Substitutions in a minibinder against a MarR family regulator

The target was a MarR family transcriptional regulator from Actinomycetes, possibly a single domain of the protein. The site spanned a loop and a neighboring helical surface.

Target sequence: MTEPDISTLLDDAYRALEAELHRQLDAAGFADIRPAHGKVFETIGQDGNRLTAMAEQARITKGAMAELVDYLEARGYVQRAPDPRDGRAKIVRLTPRGWEAVQVAAAAIVDVEDRWQAGLGPRRMATLRRALAEMPGLLTSVETLP

Starting binder, a 71-residue design with three helices: MNKLAEIFSALREIFDEFAENGGSEEELDKQVDKLKKYVKETTKNPEDADHLIKIIELLVERFKKRRRKAQ

In silico complex, binder last:
């Protein structure tokens, strides 16, 4: 019997969360937010962020980030504004409509986690959470071979 | 959202400690109030702080309701 590898398991779990997140966004009137736009919301920060920094943090090109931001700006989720720390620079920040979408998304993520815990039980869920939190650090060691 | 991720992490720790150690709702509310104050002090735009606080309040209310139903 062949078991799925860990990359498939992680991808499947994330896709299930992503699907439910977007189902709840759709139901709340935010159907035009697509999974790719997550890169904007994940890098924008509560005070806003410069487009170049957002692109670097998301590990995509400036052109790709600009396209995602343009889409969301046209639909009223974000806006470009002067950076309050340096008025010569621009930042991208959430509008009130963008914050409403974030509120729905936050509730949806918690709902998914609650439903996973109900099915797995609190002990298994806690163990899973700890393992997932530790896993990135285990791969960033500078000494990987004896 | 660096601040929102910080809020999720802090709330998760608060909820886990409350559930694991059998704390009172009064102690839970104290820890939540500290988080709200932190958000107000570290978020420049008051309207953005209000949005973050509404998210905190939503998540805390959901946690309390879920615990009462489980009991």
């Amino acid at each position: 019997m062949t078991e799925p590898d860990i990359s498939t398991l992680l991808d499947d779990a994330y896709r299930a969360l992503e699907a439910e997140l977007h189902r709840q966004l759709d139901a709340a009137g935010f159907a035009d937010i697509r999974p790719a736009h997550g890169k904007v919301f994940e890098t924008i920060g509560q005070d806003g962020n410069r487009l170049t920094a957002m692109a670097e943090q998301a590990r995509i090109t400036k052109g790709a980030m600009a396209e995602l931001v343009d889409y969301l700006e046209a639909r009223g989720y974000v806006q470009r504004a002067p950076d309050p720390r340096d008025g010569r620079a621009k930042i991208v920040r959430l509008t009130p409509r963008g914050w409403e979408a974030v509120q729905v998304a936050a509730a949806a993520i918690v709902d998914v986690e609650d439903r996973w815990q109900a099915g797995l039980g609190p002990r298994r869920m806690a163990t899973l959470r700890r393992a997932l939190a530790e896993m990135p650090g285990l791969l960033t060691s500078v000494e990987t071979l004896p | 959202m660096n601040k929102l991720a910080e809020i999720f992490s802090a709330l998760r720790e608060i909820f886990d400690e409350f559930a694991e150690n059998g704390g009172s709702e009064e102690e839970l509310d104290k820890q939540v109030d500290k988080l709200k104050k932190y958000v107000k002090e570290t978020t420049k735009n008051p309207e953005d702080a209000d949005h973050l606080i509404k998210i905190i309040e939503l998540l805390v209310e959901r946690f309390k309701k879920r615990r009462r139903k489980a009991q």

The starting binder met the target's loop at Gln46 and Asp47, the helical surface from Trp99 to Val110, and a charged patch around Glu113, Asp114 and Arg129. Every structure and binding outcome here was computed, and none was measured. Each round was compared with the parent sequence, meaning the best design up to that point. All substitutions were in the binder.

Round 1. The outcome of Met1Arg, Phe8Ala and Leu59Arg was a predicted loss of binding, and the parent was kept. Met1, at the N-terminus, had only grazed the target's Gln46, while Phe8 in helix 1 had rested on the target's Ala106 and Leu59 in helix 3 on its Val110. The variant could not be placed reliably on the target. Shrinking one nonpolar contact and charging another may have hurt, but the three effects could not be separated.

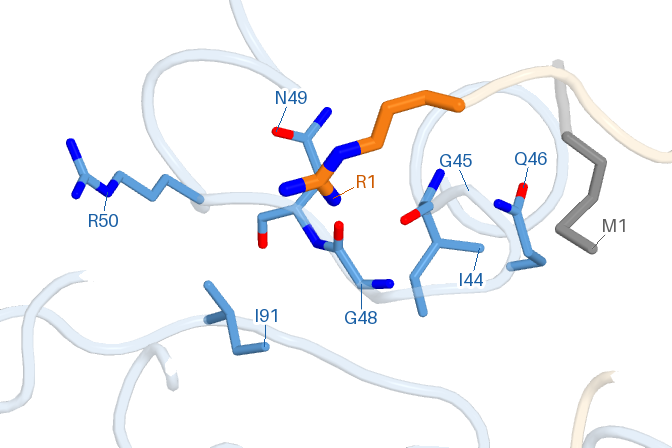
Met1Arg near the target's Gly45, Gln46 and Arg50, with the variant laid onto the earlier pose, the old side chain gray, the new one orange and target residues blue. In every panel, a dashed line is a polar contact in that particular model; the text counts only contacts that most of the models share.

Round 2. The predicted effect of Thr42Val on binding was strongly favorable, and the variant became the parent sequence. Thr42, in helix 2, had made no lasting contact, and valine only brushed the target's Gln46 and Asp47. The gains appeared at the binder's Leu4, which now lay against the target's Gly45 and Trp99 and made a backbone hydrogen bond to Gln46. This suggested an indirect effect on how the binder sat against the loop.

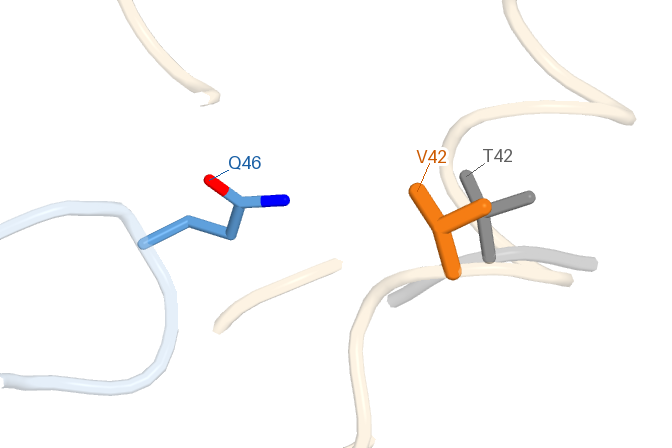
Thr42Val beside the target's Gln46.

Round 3. With His51Arg, modelled binding held steady, and the parent stayed. Both side chains at this helix 3 position touched the target's Pro96 and Trp99, so arginine seemed an adequate stand-in. Elsewhere, the binder's Asp48 was no longer close to the like-charged target Asp47, while its Ile55 lost touch with the target's Val102.

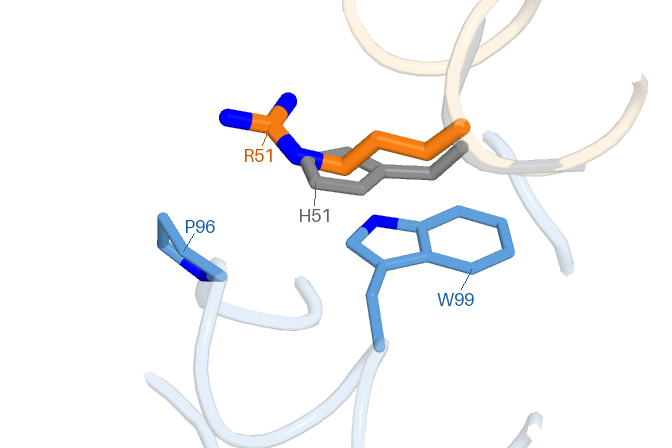
His51Arg with the target's Pro96 and Trp99.

Round 4. Computed against the parent, Asn2Tyr, Ile7Asn and Phe8Met were strongly negative for binding and were dropped. Asn2, near the N-terminus, had hydrogen bonded to the backbone of the target's Glu42, and Phe8 had covered the target's Val102 and Ala106. Neither replacement kept a stable contact. Position 7 in helix 1 only skimmed the target's Gln46 before and after. A new hydrogen bond from the binder's Thr43 to Gln46 evidently did not compensate, though no single substitution could be blamed.

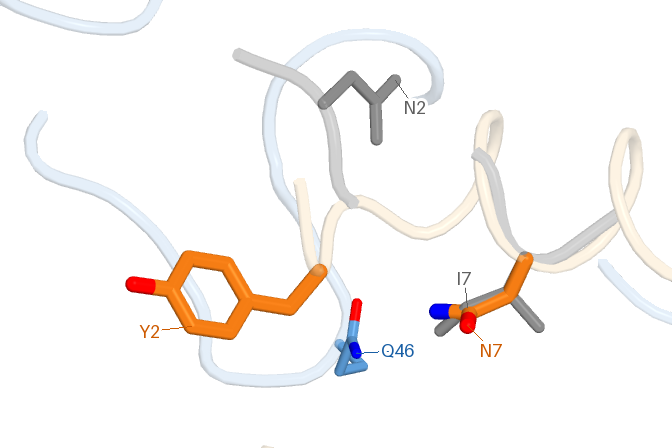
Asn2Tyr and Ile7Asn with the target's Gln46, the old binder laid onto the new pose.

Round 5. Arg12Pro, Leu59Tyr and Arg62Ala brought a large predicted loss of binding, so the parent stood. Proline gave up Arg12's salt bridge to the target's Glu113 and, lacking a backbone NH, may have distorted helix 1. Tyr59 kept leucine's contacts with the target's Ala106 and Val110 but not Ala107. In helix 3, Arg62 had been at the fringe of the interface, whereas Ala62 met Val110. The binder's Leu58 and Lys65 found new partners, but its Asn2, Leu4 and Phe8 each lost one, suggesting that the whole pose had shifted.

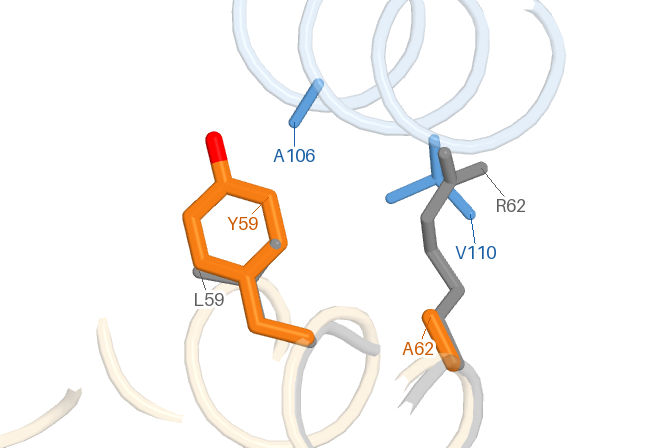
Leu59Tyr and Arg62Ala with the target's Ala106 and Val110, the old binder laid onto the new pose.

Round 6. The predicted effect of Arg12Ala and Arg66Lys on binding was neutral, and neither was adopted. Alanine lost the salt bridge to the target's Glu113 but also removed a positive charge from beside the target's Arg129. Lys66, in helix 3, preserved the salt bridge to the target's Asp114. The binder's Asp16 reached the target's Arg129, and its Glu20 paired with the target's Arg130, perhaps offsetting the loss. The Arg12 salt bridge thus appeared replaceable.

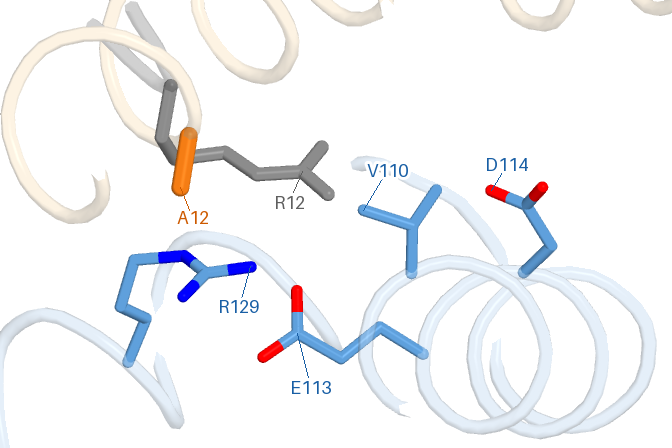
Arg12Ala with the target's Val110, Glu113, Asp114 and Arg129.

Round 7. With Lys44Ile, Asp48Asn and Arg66Lys, modelled binding rose, and all three entered the parent sequence. In the loop before helix 3, Ile44 kept the backbone hydrogen bond to the target's Asp47 and added contact with its Arg85, a poor neighbor for lysine. Asp48, in helix 3, had paired with the target's Arg93 and hydrogen bonded to Trp99, but sat near the negative Asp47. Asparagine gave up those bonds, stayed against Trp99, and hydrogen bonded to Asp47 and the Gln46 backbone. Lys66 still paired with the target's Asp114, and the binder's Thr43 and Asn45 gained hydrogen bonds to the target's loop. Relief of like-charge repulsion was a plausible cause, though no substitution was tested alone.

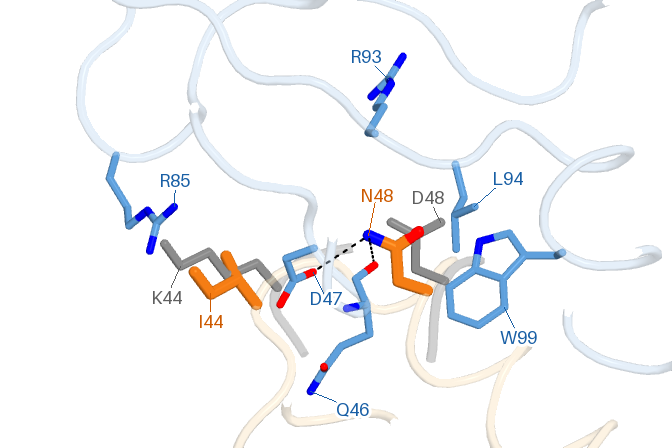
Asp48Asn and Lys44Ile with the target's Gln46, Asp47, Arg85, Arg93 and Trp99.

Round 8. Computed against the parent, Lys3Gln was flat for binding and was not retained. Lys3, at the start of helix 1, had leaned on the target's Gln46. Glutamine did the same and added a hydrogen bond, and the binder's Leu59 regained a contact with the target's Val110 that had lapsed in round 7. An exposed hydrogen bond competes with water, which may explain the lack of benefit.

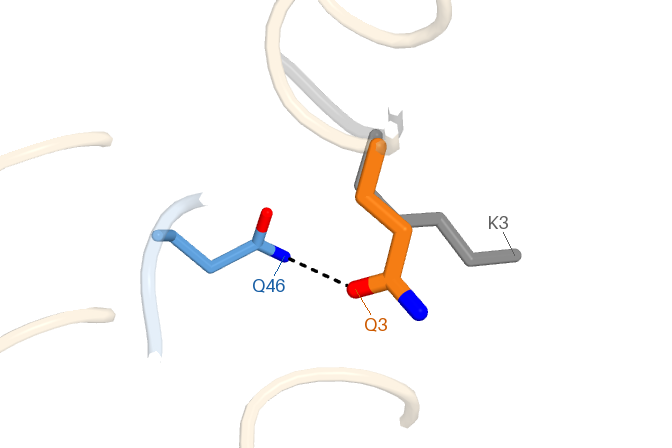
Lys3Gln beside the target's Gln46.

Round 9. The outcome of Val42Asn was no real change in predicted binding, and valine stayed. Both residues made only glancing contact with the target's Gln46 and Asp47. Since polar asparagine served about as well, hydrophobicity was an unlikely explanation for round 2. The contacts did not reveal why threonine had fared worse.

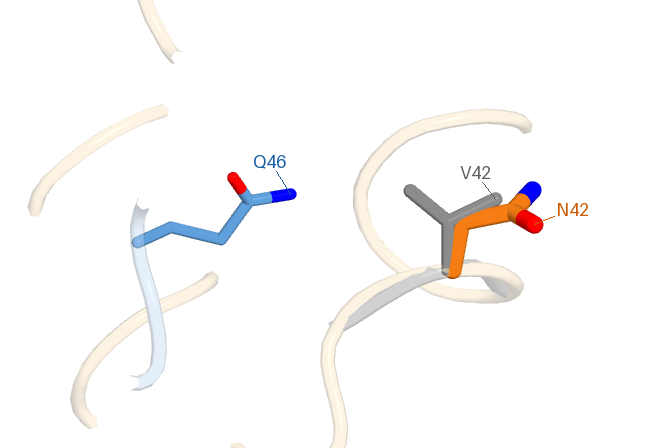
Val42Asn beside the target's Gln46.

Round 10. The predicted effect of Leu4Arg and His51Arg on binding was strongly detrimental, and both were discarded. Leu4, in helix 1, had nestled among the target's Gly45, Gln46 and Trp99, and His51 had also touched Trp99. No dependable binding pose emerged for the variant. His51Arg alone had been tolerated in an earlier parent, so suspicion fell mainly on the long, charged side chain at position 4.

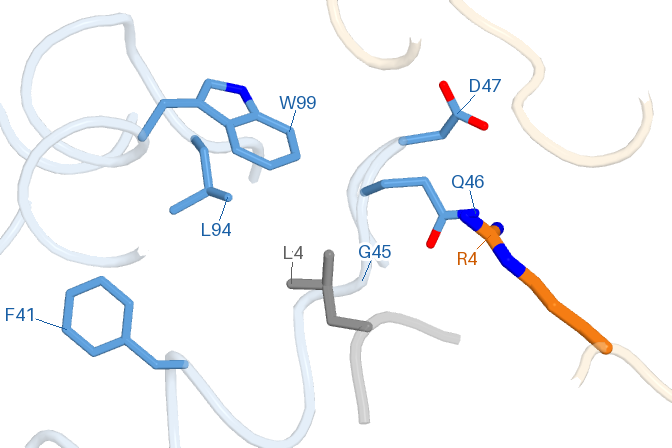
Leu4Arg near the target's Phe41, Gly45, Gln46, Leu94 and Trp99, with the variant laid onto the earlier pose.

Round 11. With Met1Glu and Leu4Met, modelled binding rose, and this variant became the parent sequence. Met1 had lacked a stable contact, whereas Glu1 made a backbone hydrogen bond to the target's Gln46. Met4, flexible and still nonpolar, kept leucine's contacts with the target's Gly45, Gln46 and Trp99. The binder's Lys3 and Val42 also gained backbone hydrogen bonds to Gln46, although its Thr43 lost a hydrogen bond there and its Phe8 left the target's Val102. A closer backbone fit around Gln46 may have explained the gain, which could be credited only to the pair.

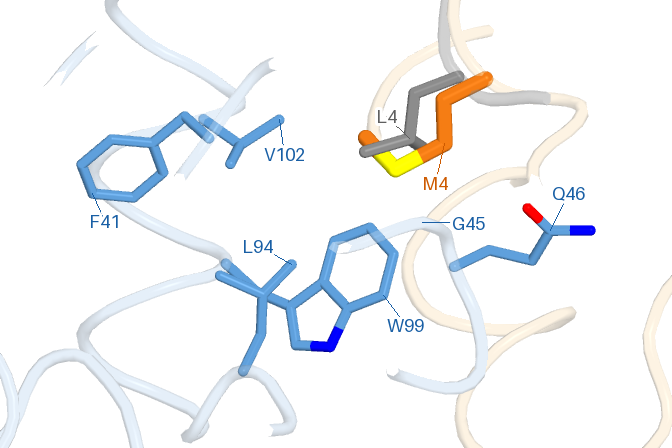
Leu4Met with the target's Phe41, Gly45, Gln46, Leu94, Trp99 and Val102.

Round 12. Computed against the parent, Met4Glu was negative for binding, so methionine stayed. Glutamate still reached the target's Gly45 and Gln46 but lost Trp99, and the binder's Arg12 lost a hydrogen bond to the backbone of the target's Val110. Together with round 10, this suggested that the spot beside the tryptophan ring preferred a nonpolar side chain to either charge.

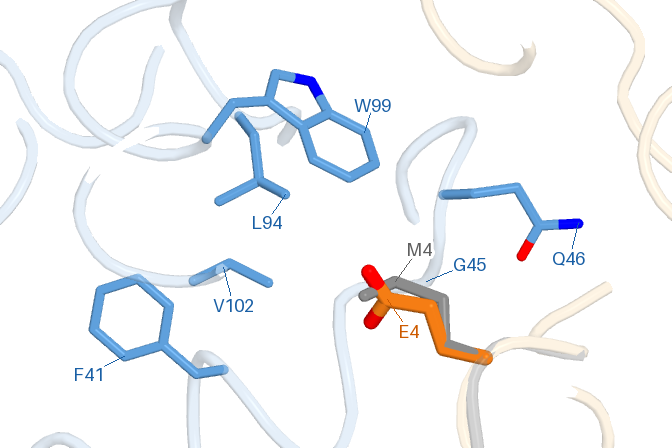
Met4Glu with the target's Phe41, Gly45, Gln46, Leu94, Trp99 and Val102.

Round 13. Asn45Asp produced no real change in predicted binding and was not kept. This binder loop residue hydrogen bonded to the target's Asp47 through its backbone in both versions. That probably explained why even a negative side chain was tolerated.

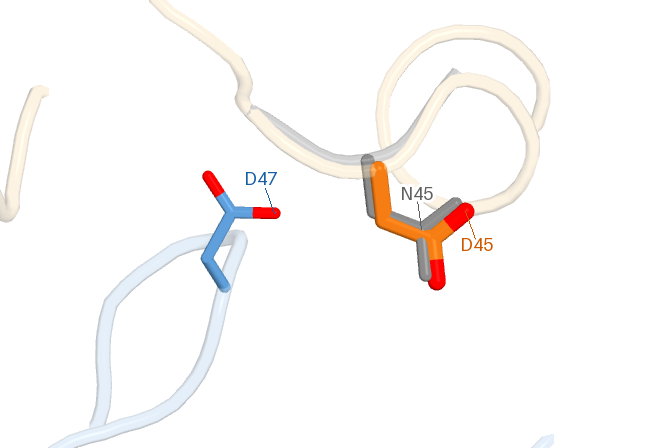
Asn45Asp beside the target's Asp47.

Round 14. The predicted effect of Arg67Gln on binding was neutral, leaving the parent in place. Neither residue, late in helix 3, engaged the target, so the lost charge apparently mattered little.

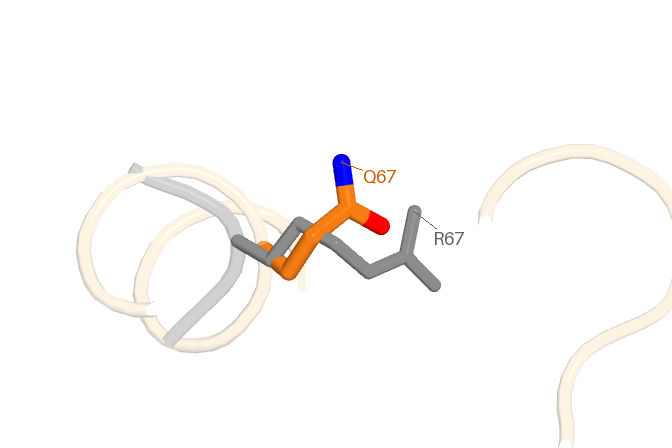
Arg67Gln, with no target residue close enough to draw.

Round 15. With Glu26Ala, modelled binding held steady, and the parent was retained. This helix 2 position lay away from the target before and after, so trimming it removed no interface contact.

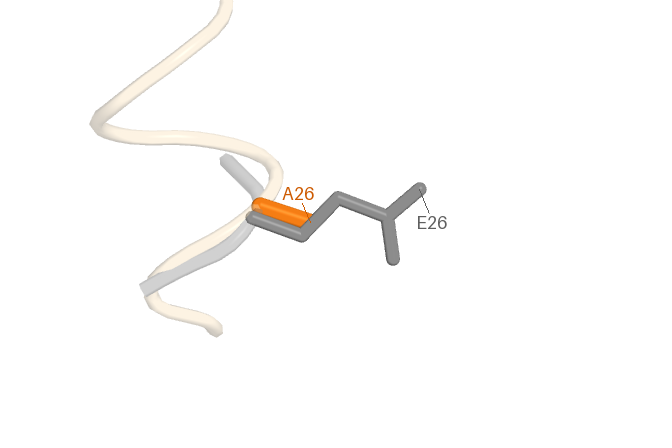
Glu26Ala, with no target residue in range.

Round 16. Computed against the parent, Phe15Arg and Lys30Ala were flat for binding and were set aside. Phe15, in helix 1, had made no regular contact, but arginine formed salt bridges to the target's Glu113 and Asp114, close to the like-charged Arg129. The binder's Arg12 lost its bridges to the same two residues and its hydrogen bond to Val110, so one arginine seemed simply to replace the other. Position 30, in helix 2, remained off the interface.

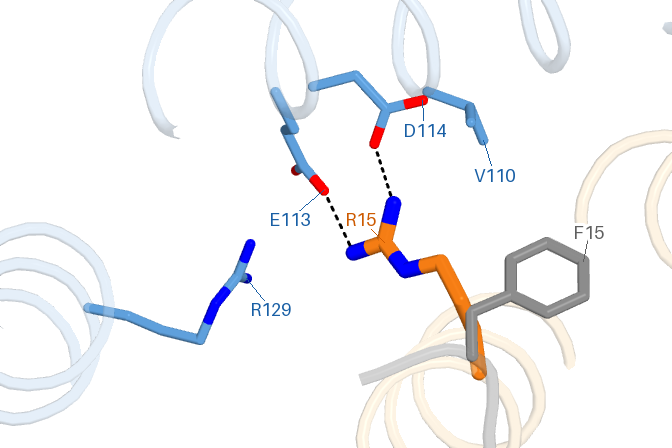
Phe15Arg with the target's Val110, Glu113, Asp114 and Arg129.

Round 17. The outcome of Glu20Ala was no real change in predicted binding, and glutamate stayed. Although this helix 1 residue had reached the target's Arg130 in round 6, it had no stable partner in the current parent, and alanine found none.

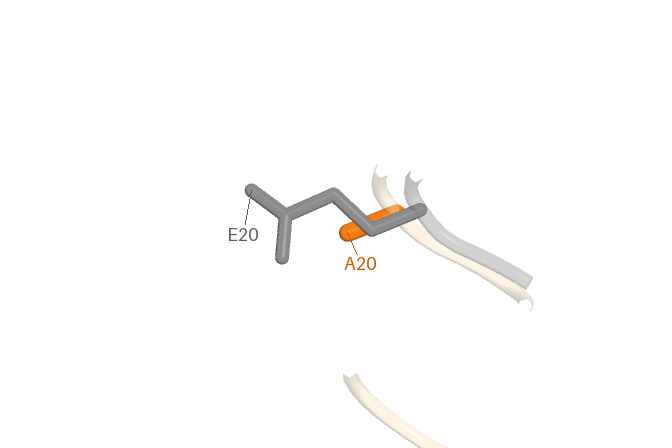
Glu20Ala, with no target residue near enough to show.

Round 18. The predicted effect of His51Ala on binding was neutral, and the parent was unchanged. Even alanine maintained the contact with the target's Trp99. As arginine had also been tolerated in round 3, this contact appeared to need no particular side chain.

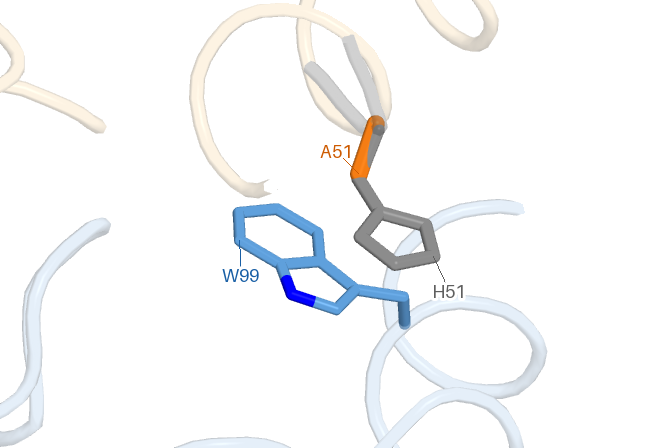
His51Ala beside the target's Trp99.

The best design overall came from round 11 and carried Met1Glu, Leu4Met, Thr42Val, Lys44Ile, Asp48Asn and Arg66Lys. It was predicted to bind far better than the starting design, with a confidently modelled interface.

Final binder: ENKMAEIFSALREIFDEFAENGGSEEELDKQVDKLKKYVKEVTINPENADHLIKIIELLVERFKKKRRKAQ

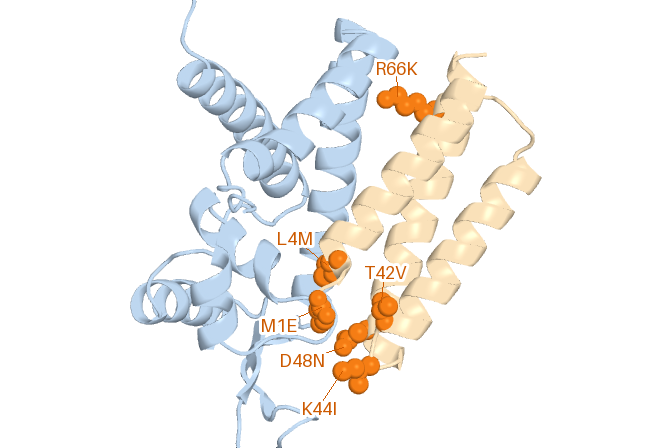
The whole final complex, with the target pale blue, the binder pale orange and side chains that differ from the start as orange spheres.

Overall, the predictions favored a binder that gripped the target's Gln46 and Asp47, largely through backbone hydrogen bonds from binder positions 1, 3, 42, 44 and 45. They favored a nonpolar leucine or methionine at binder position 4 against the target's Trp99, and valine or asparagine over threonine at 42. Uncharged residues at binder positions 44 and 48, near the target's Arg85 and Asp47, were favored as part of a combined change.

Along the target's helix from Trp99 to Val110, the best model placed the binder's nonpolar Phe8, Leu52, Ile55, Leu58 and Leu59. Every variant that altered position 8 or 59 fared worse, though always alongside other substitutions. The binder's Arg12 and Lys66 met the target's acidic Glu113 and Asp114, but another arginine there brought no predicted gain, and binder positions 3, 45 and 51 tolerated the changes made to them singly. The predictions argued most clearly against a charge at binder position 4 and, less directly, against proline within helix 1 or like charges facing each other around the target's loop.